How does a helical minibinder grip a site made mostly of loops, where charged and polar side chains lie beside a valine, a methionine and a tryptophan? That is the problem posed by this tryptophan-rich protein (DUF2389) from Photobacterium. Nonpolar groups gain from being covered, while polar groups need new partners for the water they lose.

Target sequence: MANPVNPKALLHSKWTKVVVDNKEKHFEIVTVLFNDNQQVEKCVIQAVMTNRLYDIKWQDLKDDQSWLIGWN

Starting binder: MSEKKKIIKKLKKEAKKLIKELEEMLKGPGLSKRFRKMKKKKLTNMKSILKIAEKADGEEYRGFLEEAIEYLKDQIEEIEKALQ

The two are predicted to dock like this:
């Protein structure tokens, strides 16, 4: 199954990591930048508890084996 | 008291215990000033997040408490290894 992800609605969205790494579970999208072709050029997710920032491919969020929508 | 509230109360108590333990370790000798400052800043941020999360619904708060407890255990273990 895949998560429904609209890149135009991605900024400030809340996410929970299914397989926890670095003891970081709850995340928020804090940056989404688009290029001149209206494609996502940069997507930054922030671990809420640590403030660590990660550059990701926004399409990774579609994988419901990796990510849950919302804070669970 | 509901079962959900009992679980949250238990998790809060455990988190408080681990926070105290971490704070005491950071006061002790054997760690650089830069390392202490970094760990202290992360701890302050986590406390702030938990205070905000306490106002959320119980399932969300429980999730943040569980995340915090695992993070704290990892940080204590890391400091213990650094002091060996």

All structures and binding outcomes here are computed, and none has been measured. Each trial makes one or two swaps in the baseline, the best binder so far, and is judged against it.

Problem: On binder helix 3, Phe64 rests against target His26, Val48, Met49 and Trp71, while Ala68 grazes Met49. What do Phe64Ser and Ala68Val do?

Solution: Predicted binding is greatly reduced, and the model cannot place the binder reliably. Serine probably leaves bare the largely nonpolar patch that the ring covered, though the bulkier valine may contribute. The starting design remains the baseline.

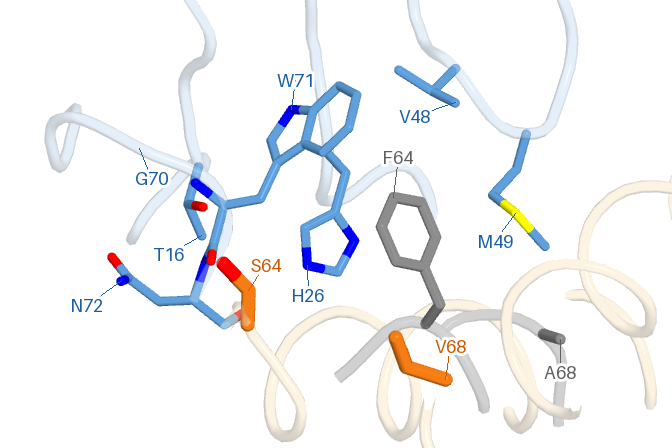
Phe64Ser and Ala68Val laid onto the earlier pose near target His26, Val48, Met49 and Trp71, with old side chains gray, new ones orange and target residues blue. Here and below, any dashes link polar atoms that lie close in one sampled model; the text follows the consensus of the predictions, so the two can differ.

Problem: Also on helix 3, Glu60 touches target Trp71. Binder Glu67 lies against target Glu24, Lys25, His26 and Met49, hydrogen-bonding to the backbone of Lys25 and His26 and to the His26 side chain. What follows from Glu60Ile with Glu67Ser?

Solution: The pair comes out far behind in the prediction, with no dependable pose, and is dropped. Serine is probably too short to make the glutamate's hydrogen bonds, but the trial does not separate the swaps.

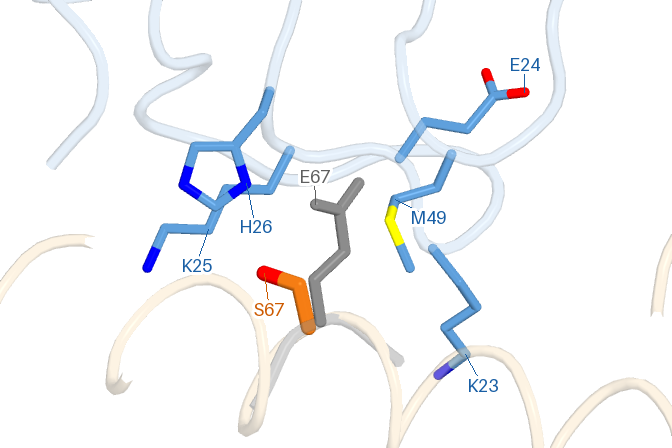
Glu67Ser laid onto the earlier pose beside target Lys25, His26 and Met49.

Problem: Met46 on binder helix 2 leans on target Met49, and Glu70 on helix 3 brushes target Lys23. How do Met46Arg and Glu70Asp fare?

Solution: The modelled interface deteriorates sharply and its geometry becomes uncertain, so the baseline stays. Putting a charged arginine against a nonpolar methionine seems the likelier cause.

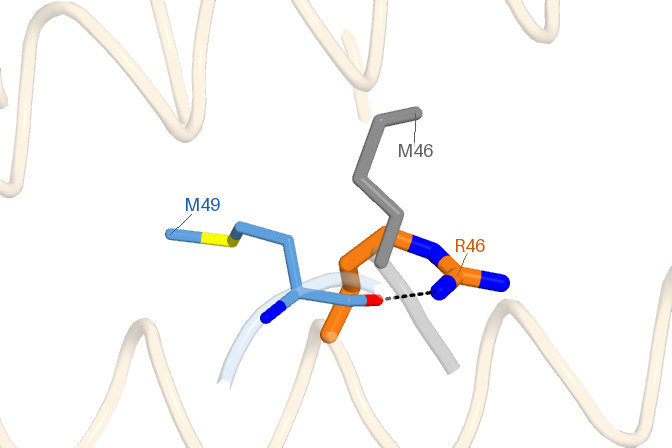
Met46Arg beside target Met49.

Problem: On helix 3, Tyr61 has no lasting contact with the target, and Gly63 only skims target His26 and Asn72. What happens with Tyr61His and Gly63Ser?

Solution: Predicted binding is improved, and both swaps enter the baseline. Ser63 hydrogen-bonds to target Lys25, His26 and the backbone of Asn72, while His61 still has no steady partner. The new hydroxyl is the plausible source of the gain, although neither swap is tested alone.

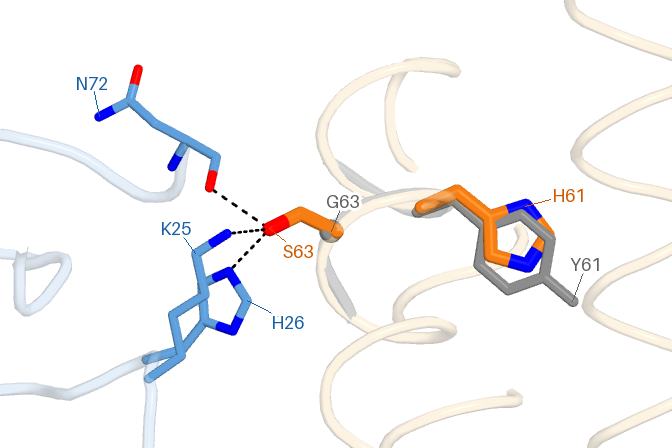
Gly63Ser and Tyr61His with target Lys25, His26 and Asn72.

Problem: On helix 2, Asn45 hydrogen-bonds to target Asn51 and the Met49 backbone, and Leu50 sits against that methionine. What is the effect of Asn45Phe with Leu50Ile?

Solution: By the model, this variant is far less likely to bind, and it is set aside without a trustworthy pose. Phenylalanine cannot supply the amide's hydrogen bonds, and isoleucine, branched nearer the backbone, may fit differently.

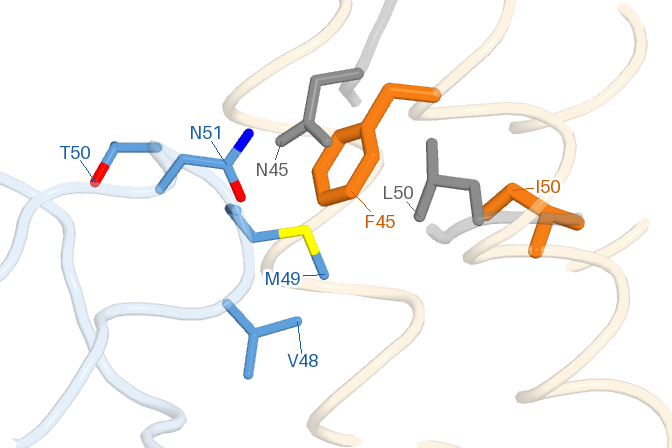
Asn45Phe and Leu50Ile near target Val48, Met49 and Asn51.

Problem: Binder Glu60 touches target Trp71, and Ser63 bonds to target Lys25, His26 and Asn72. Where do Glu60Leu and Ser63Gly lead?

Solution: The design comes out behind in the prediction and is not kept. Leu60 finds no steady contact, Gly63 only grazes the serine's partners, and binder Asn45 loses its bond to the target backbone. Binder Glu70 and Asp74 gain salt bridges to target Lys23, but the lost hydrogen bonds may outweigh them.

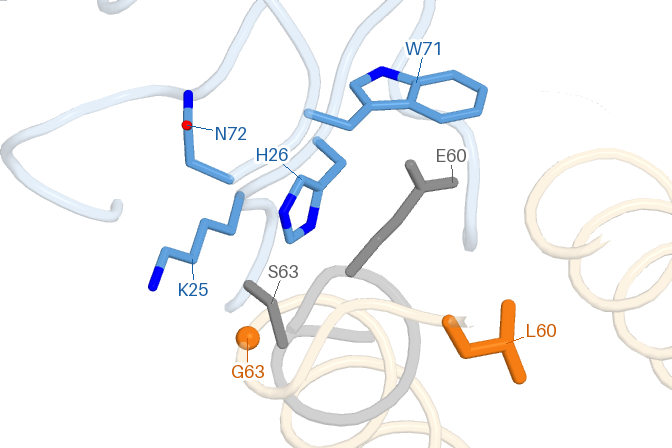
Ser63Gly and Glu60Leu with target Lys25, His26, Trp71 and Asn72.

Problem: Binder Ser63 and Glu67, a helical turn apart, both hydrogen-bond to target Lys25 and His26. What comes of Ser63Tyr with Glu67Asp?

Solution: Predicted binding falls steeply, no reliable placement emerges, and the baseline stands. Aspartate keeps the charge but may lack the reach, while tyrosine may crowd the space that serine occupies.

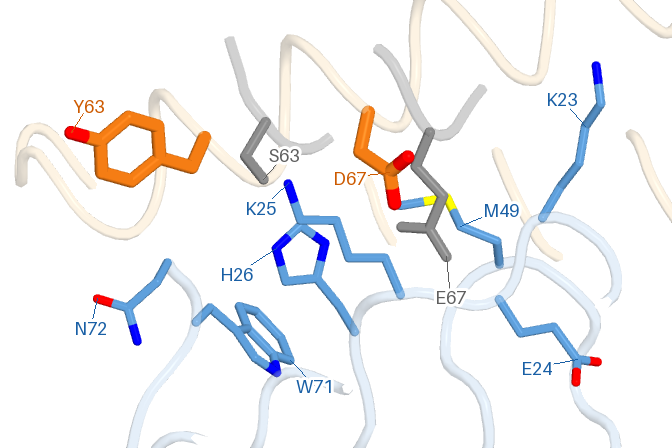
Glu67Asp and Ser63Tyr near target Lys25, His26, Met49 and Asn72.

Problem: On helix 3, Arg62 makes no steady contact and Asp74 lies against target Lys23. How does the design respond to Arg62Ile and Asp74Glu?

Solution: The modelled interface deteriorates greatly, and neither swap is kept. Ile62 remains without a partner. Glu74 forms a salt bridge with target Lys23, but binder Ser63 loses its bond to target His26, and binder Asn45 its bond to the target's Met49 backbone. Perhaps the binder shifts, gaining an ion pair at the expense of its fit elsewhere.

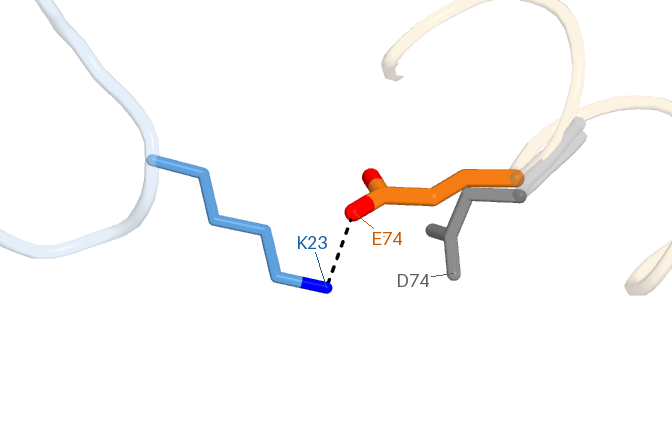
Asp74Glu beside target Lys23, with the old binder laid onto the new pose.

Problem: Binder Phe64 covers target His26, Val48, Met49 and Trp71, and Asp74 meets target Lys23. What do Phe64His and Asp74Ala bring?

Solution: This pair lands far behind in the prediction, with its position unresolved, and is discarded. Histidine is probably too small and polar to replace the phenyl ring, and removing a negative charge near the lysine could add to the cost.

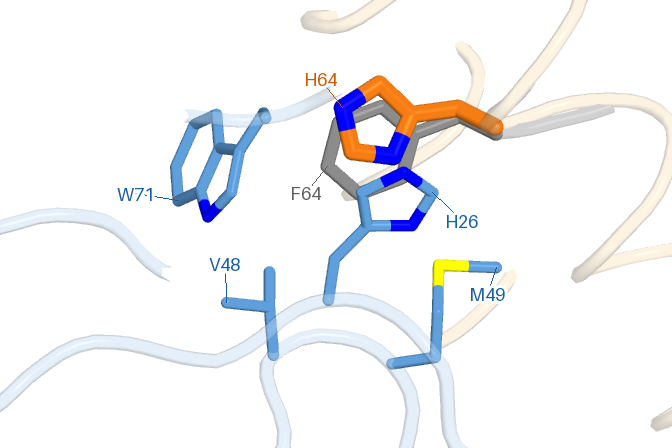
Phe64His laid onto the earlier pose among target His26, Val48, Met49 and Trp71.

Problem: Binder Glu60 still rests on target Trp71. What does Glu60Val do alone?

Solution: The modelled interface improves, and Val60 joins the baseline. It touches target Trp71 and Asn72 only lightly. Farther along the helix, binder Glu70 settles against target Lys23, Asp74 forms a salt bridge with that lysine, and Tyr71 reaches target Met49. The valine's own contacts do not explain the gain, which may come from a small reseating of the helix.

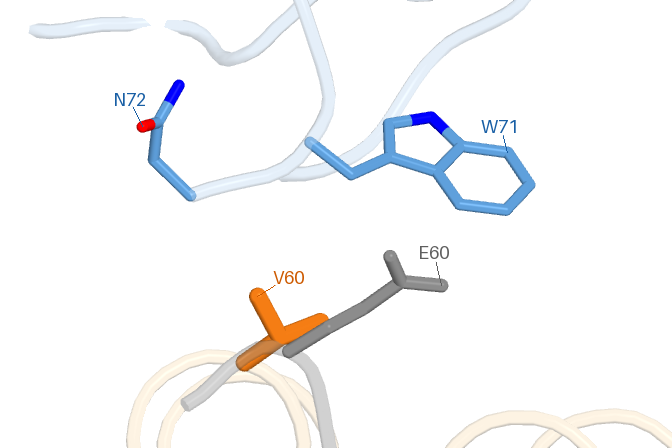
Glu60Val beside target Trp71 and Asn72.

Problem: Binder Phe64 sits among target His26, Val48, Met49 and Trp71, while Asp74 now pairs with target Lys23. What happens with Phe64Tyr and Asp74Ser?

Solution: Binding becomes much less likely by the model, which finds no convincing pose, so the baseline holds. Tyrosine may bury a hydroxyl without a partner, and serine cannot form the salt bridge. Either could be responsible.

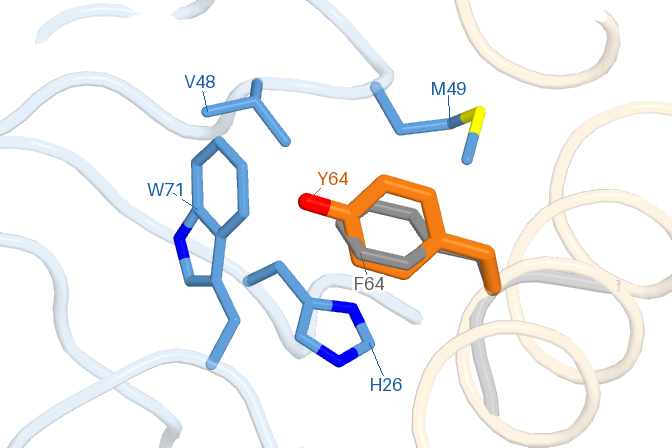
Phe64Tyr laid onto the earlier pose among target His26, Val48, Met49 and Trp71.

Problem: Binder Glu67 hydrogen-bonds to target Lys25 and His26, and Glu70 has a salt bridge to target Lys23. How do Glu67Asn and Glu70Phe compare?

Solution: They come out far behind in the prediction and are dropped. Asn67 still touches target Met49 but bonds to the Lys23 backbone in place of the former partners. Phe70 lies against that lysine with no charge to offer. Both polar losses plausibly matter.

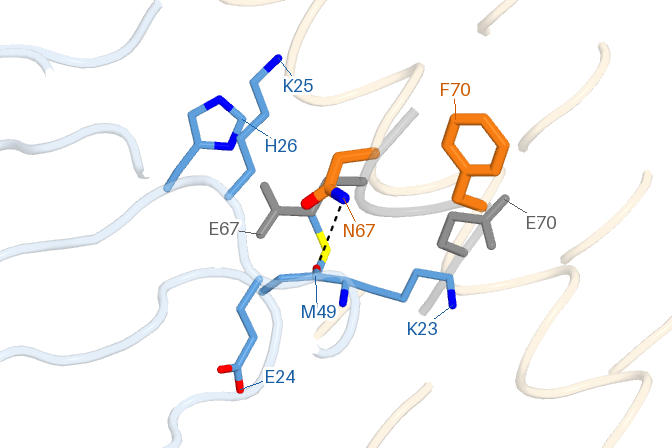
Glu67Asn and Glu70Phe with target Lys23, Lys25, His26 and Met49.

Problem: Binder Asn45 bonds to the backbone of target Met49, and Glu70 pairs with target Lys23. What follows from Asn45Gln and Glu70Asp?

Solution: Predicted binding is essentially unchanged, and the baseline is retained. Gln45 bonds to target Asn51 instead, while Asp70 touches Lys23 without a salt bridge. Both positions seem to accept a similar side chain of different length, unless opposing effects cancel.

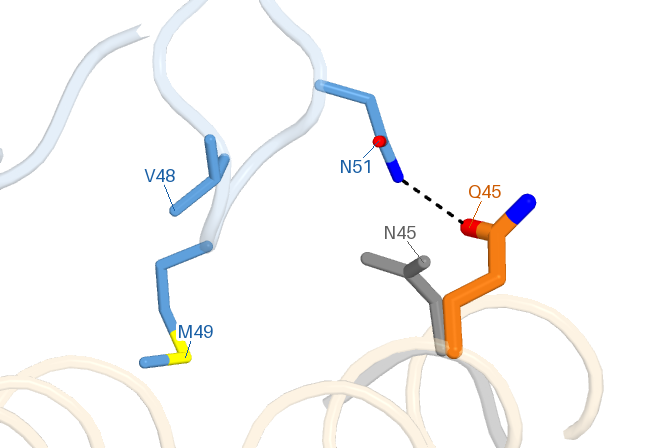
Asn45Gln near target Val48, Met49 and Asn51.

Problem: Binder Met46 and Glu67 both contact target Met49, and the glutamate also bonds to target Lys25 and His26. What is the result of Met46Ile with Glu67Ile?

Solution: The modelled interface deteriorates severely, leaving no credible arrangement, and the swaps are discarded. An isoleucine side chain offers no hydrogen bonds at position 67, and at 46 it may lack methionine's flexible reach.

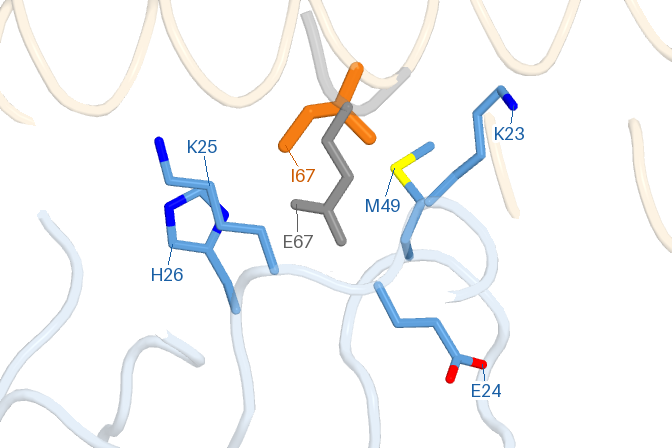
Glu67Ile beside target Lys25, His26 and Met49.

Problem: Binder Ser63 and Glu67 share target Lys25 and His26 as hydrogen-bond partners. How do Ser63His and Glu67Tyr fare?

Solution: A large drop in predicted binding leaves the baseline in place, and the variant's pose is uncertain. Both new side chains can form hydrogen bonds, but their rings probably cannot reproduce the original geometry.

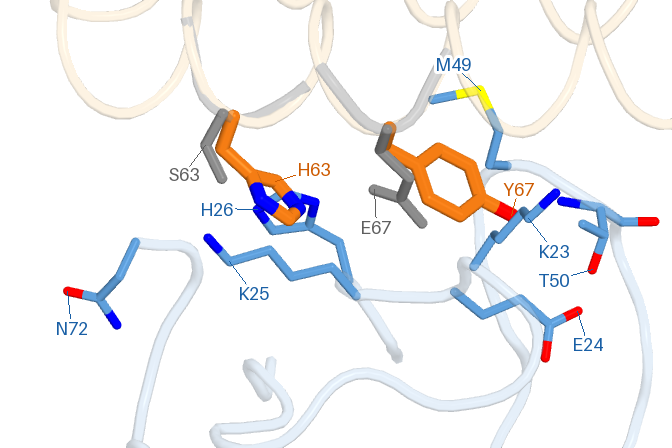
Glu67Tyr and Ser63His laid onto the earlier pose near target Lys25, His26, Met49 and Asn72.

Problem: Binder Glu67 bonds to target Lys25 and His26, and its neighbour Ala68 now nestles against target Met49. What do Glu67Gln and Ala68Lys do?

Solution: The model finds the variant far less likely to bind and cannot settle its position, so it is not kept. Glutamine has glutamate's length but loses the charge and trades an acceptor for a donor, which may spoil the bonding. Lysine could equally crowd the methionine.

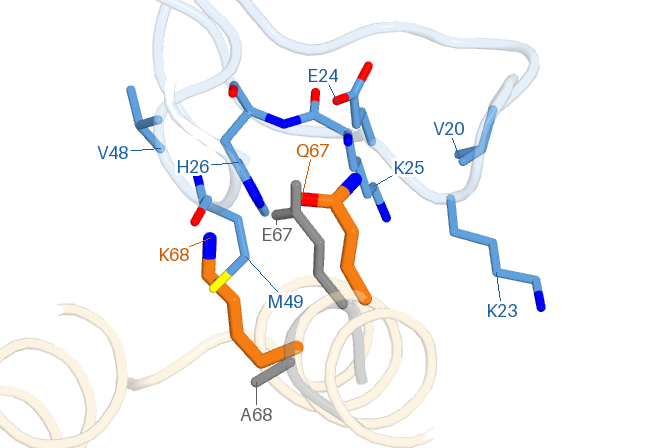
Glu67Gln and Ala68Lys laid onto the earlier pose near target Lys25, His26, Val48 and Met49.

Problem: Ile49 on binder helix 2 touches target Val48, and Tyr71 on helix 3 lies over target Met49 and Thr50. What comes of Ile49Val with Tyr71Val?

Solution: The pair comes out ahead in the prediction and enters the baseline. Binder Val49 contacts both target Val48 and Met49, Val71 keeps the tyrosine's partners, and Glu67 regains close packing with target His26. Smaller side chains may let the helices sit more snugly, though the credit cannot be divided.

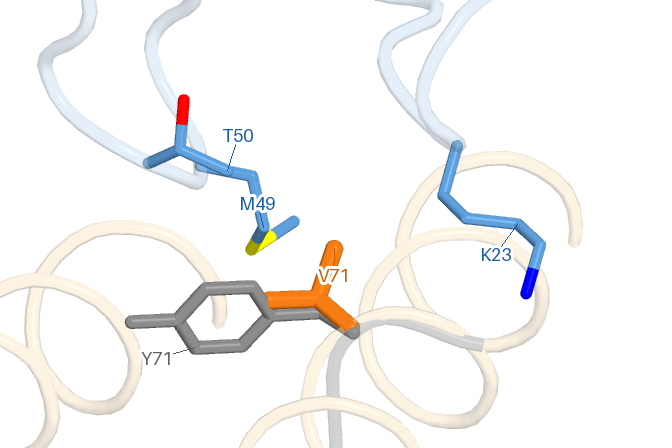
Tyr71Val with target Lys23, Met49 and Thr50.

Problem: Binder Glu67 lies against target Glu24, Lys25, His26 and Met49, with its hydrogen bonds intact. What does Glu67Asn do alone?

Solution: Predicted binding is greatly reduced, so glutamate stays. Asn67 touches target Met49 and bonds to the Lys23 backbone, abandoning Lys25 and His26, while binder Val71 loses target Thr50. Here the loss belongs to position 67 alone, and it suggests that the loop needs glutamate's reach, its charge or both.

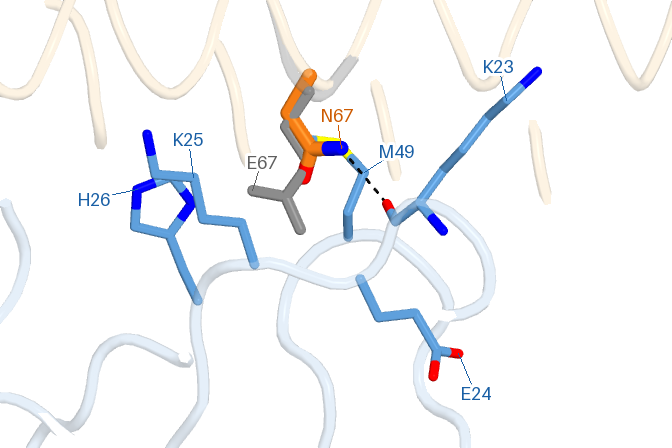
Glu67Asn with target Lys23, Lys25, His26 and Met49.

The best design overall carries Ile49Val, Glu60Val, Tyr61His, Gly63Ser and Tyr71Val. It comes out far ahead of the start in the prediction, with a confidently modelled interface.

Final binder: MSEKKKIIKKLKKEAKKLIKELEEMLKGPGLSKRFRKMKKKKLTNMKSVLKIAEKADGEVHRSFLEEAIEVLKDQIEEIEKALQ

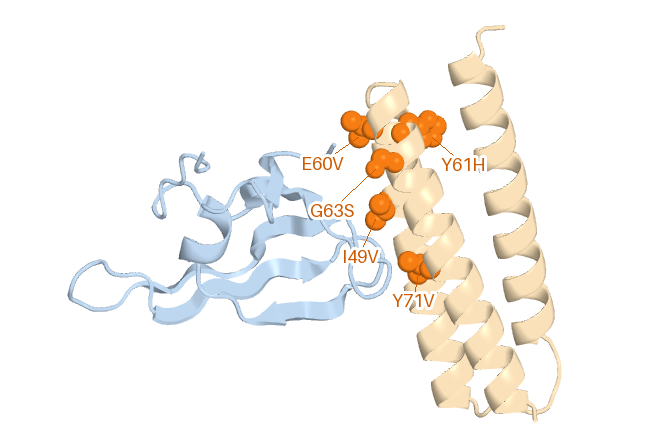
The whole final complex, with the target pale blue, the binder pale orange and side chains that differ from the start as orange spheres.

What does this target want from a binder? The predictions favor a glutamate at binder position 67, reaching the backbone of target Lys25 and His26, beside a phenylalanine at 64 covering target His26, Val48, Met49 and Trp71. Every variant that replaces either falls far behind, even with a close chemical relative, although only Glu67Asn is tested alone. At 63 they favor a small hydroxyl, with serine linking target Lys25, His26 and Asn72.

Around target Met49, the favored binder residues are nonpolar: Met46, Val49, Ala68 and Val71. Valine is preferred to glutamate at 60, near target Trp71. An amide at 45 supplies hydrogen bonds, and acids at 70 and 74 complement target Lys23.

The predictions argue against shortening and neutralizing Glu67. On the weaker evidence of paired swaps, they also discourage polar groups at 64, rings at 45 or 63, and long positive side chains beside target Met49. Variants that gain a salt bridge to target Lys23 while losing the serine's bond to target His26 come out behind, so the predictions favor preserving those central hydrogen bonds first.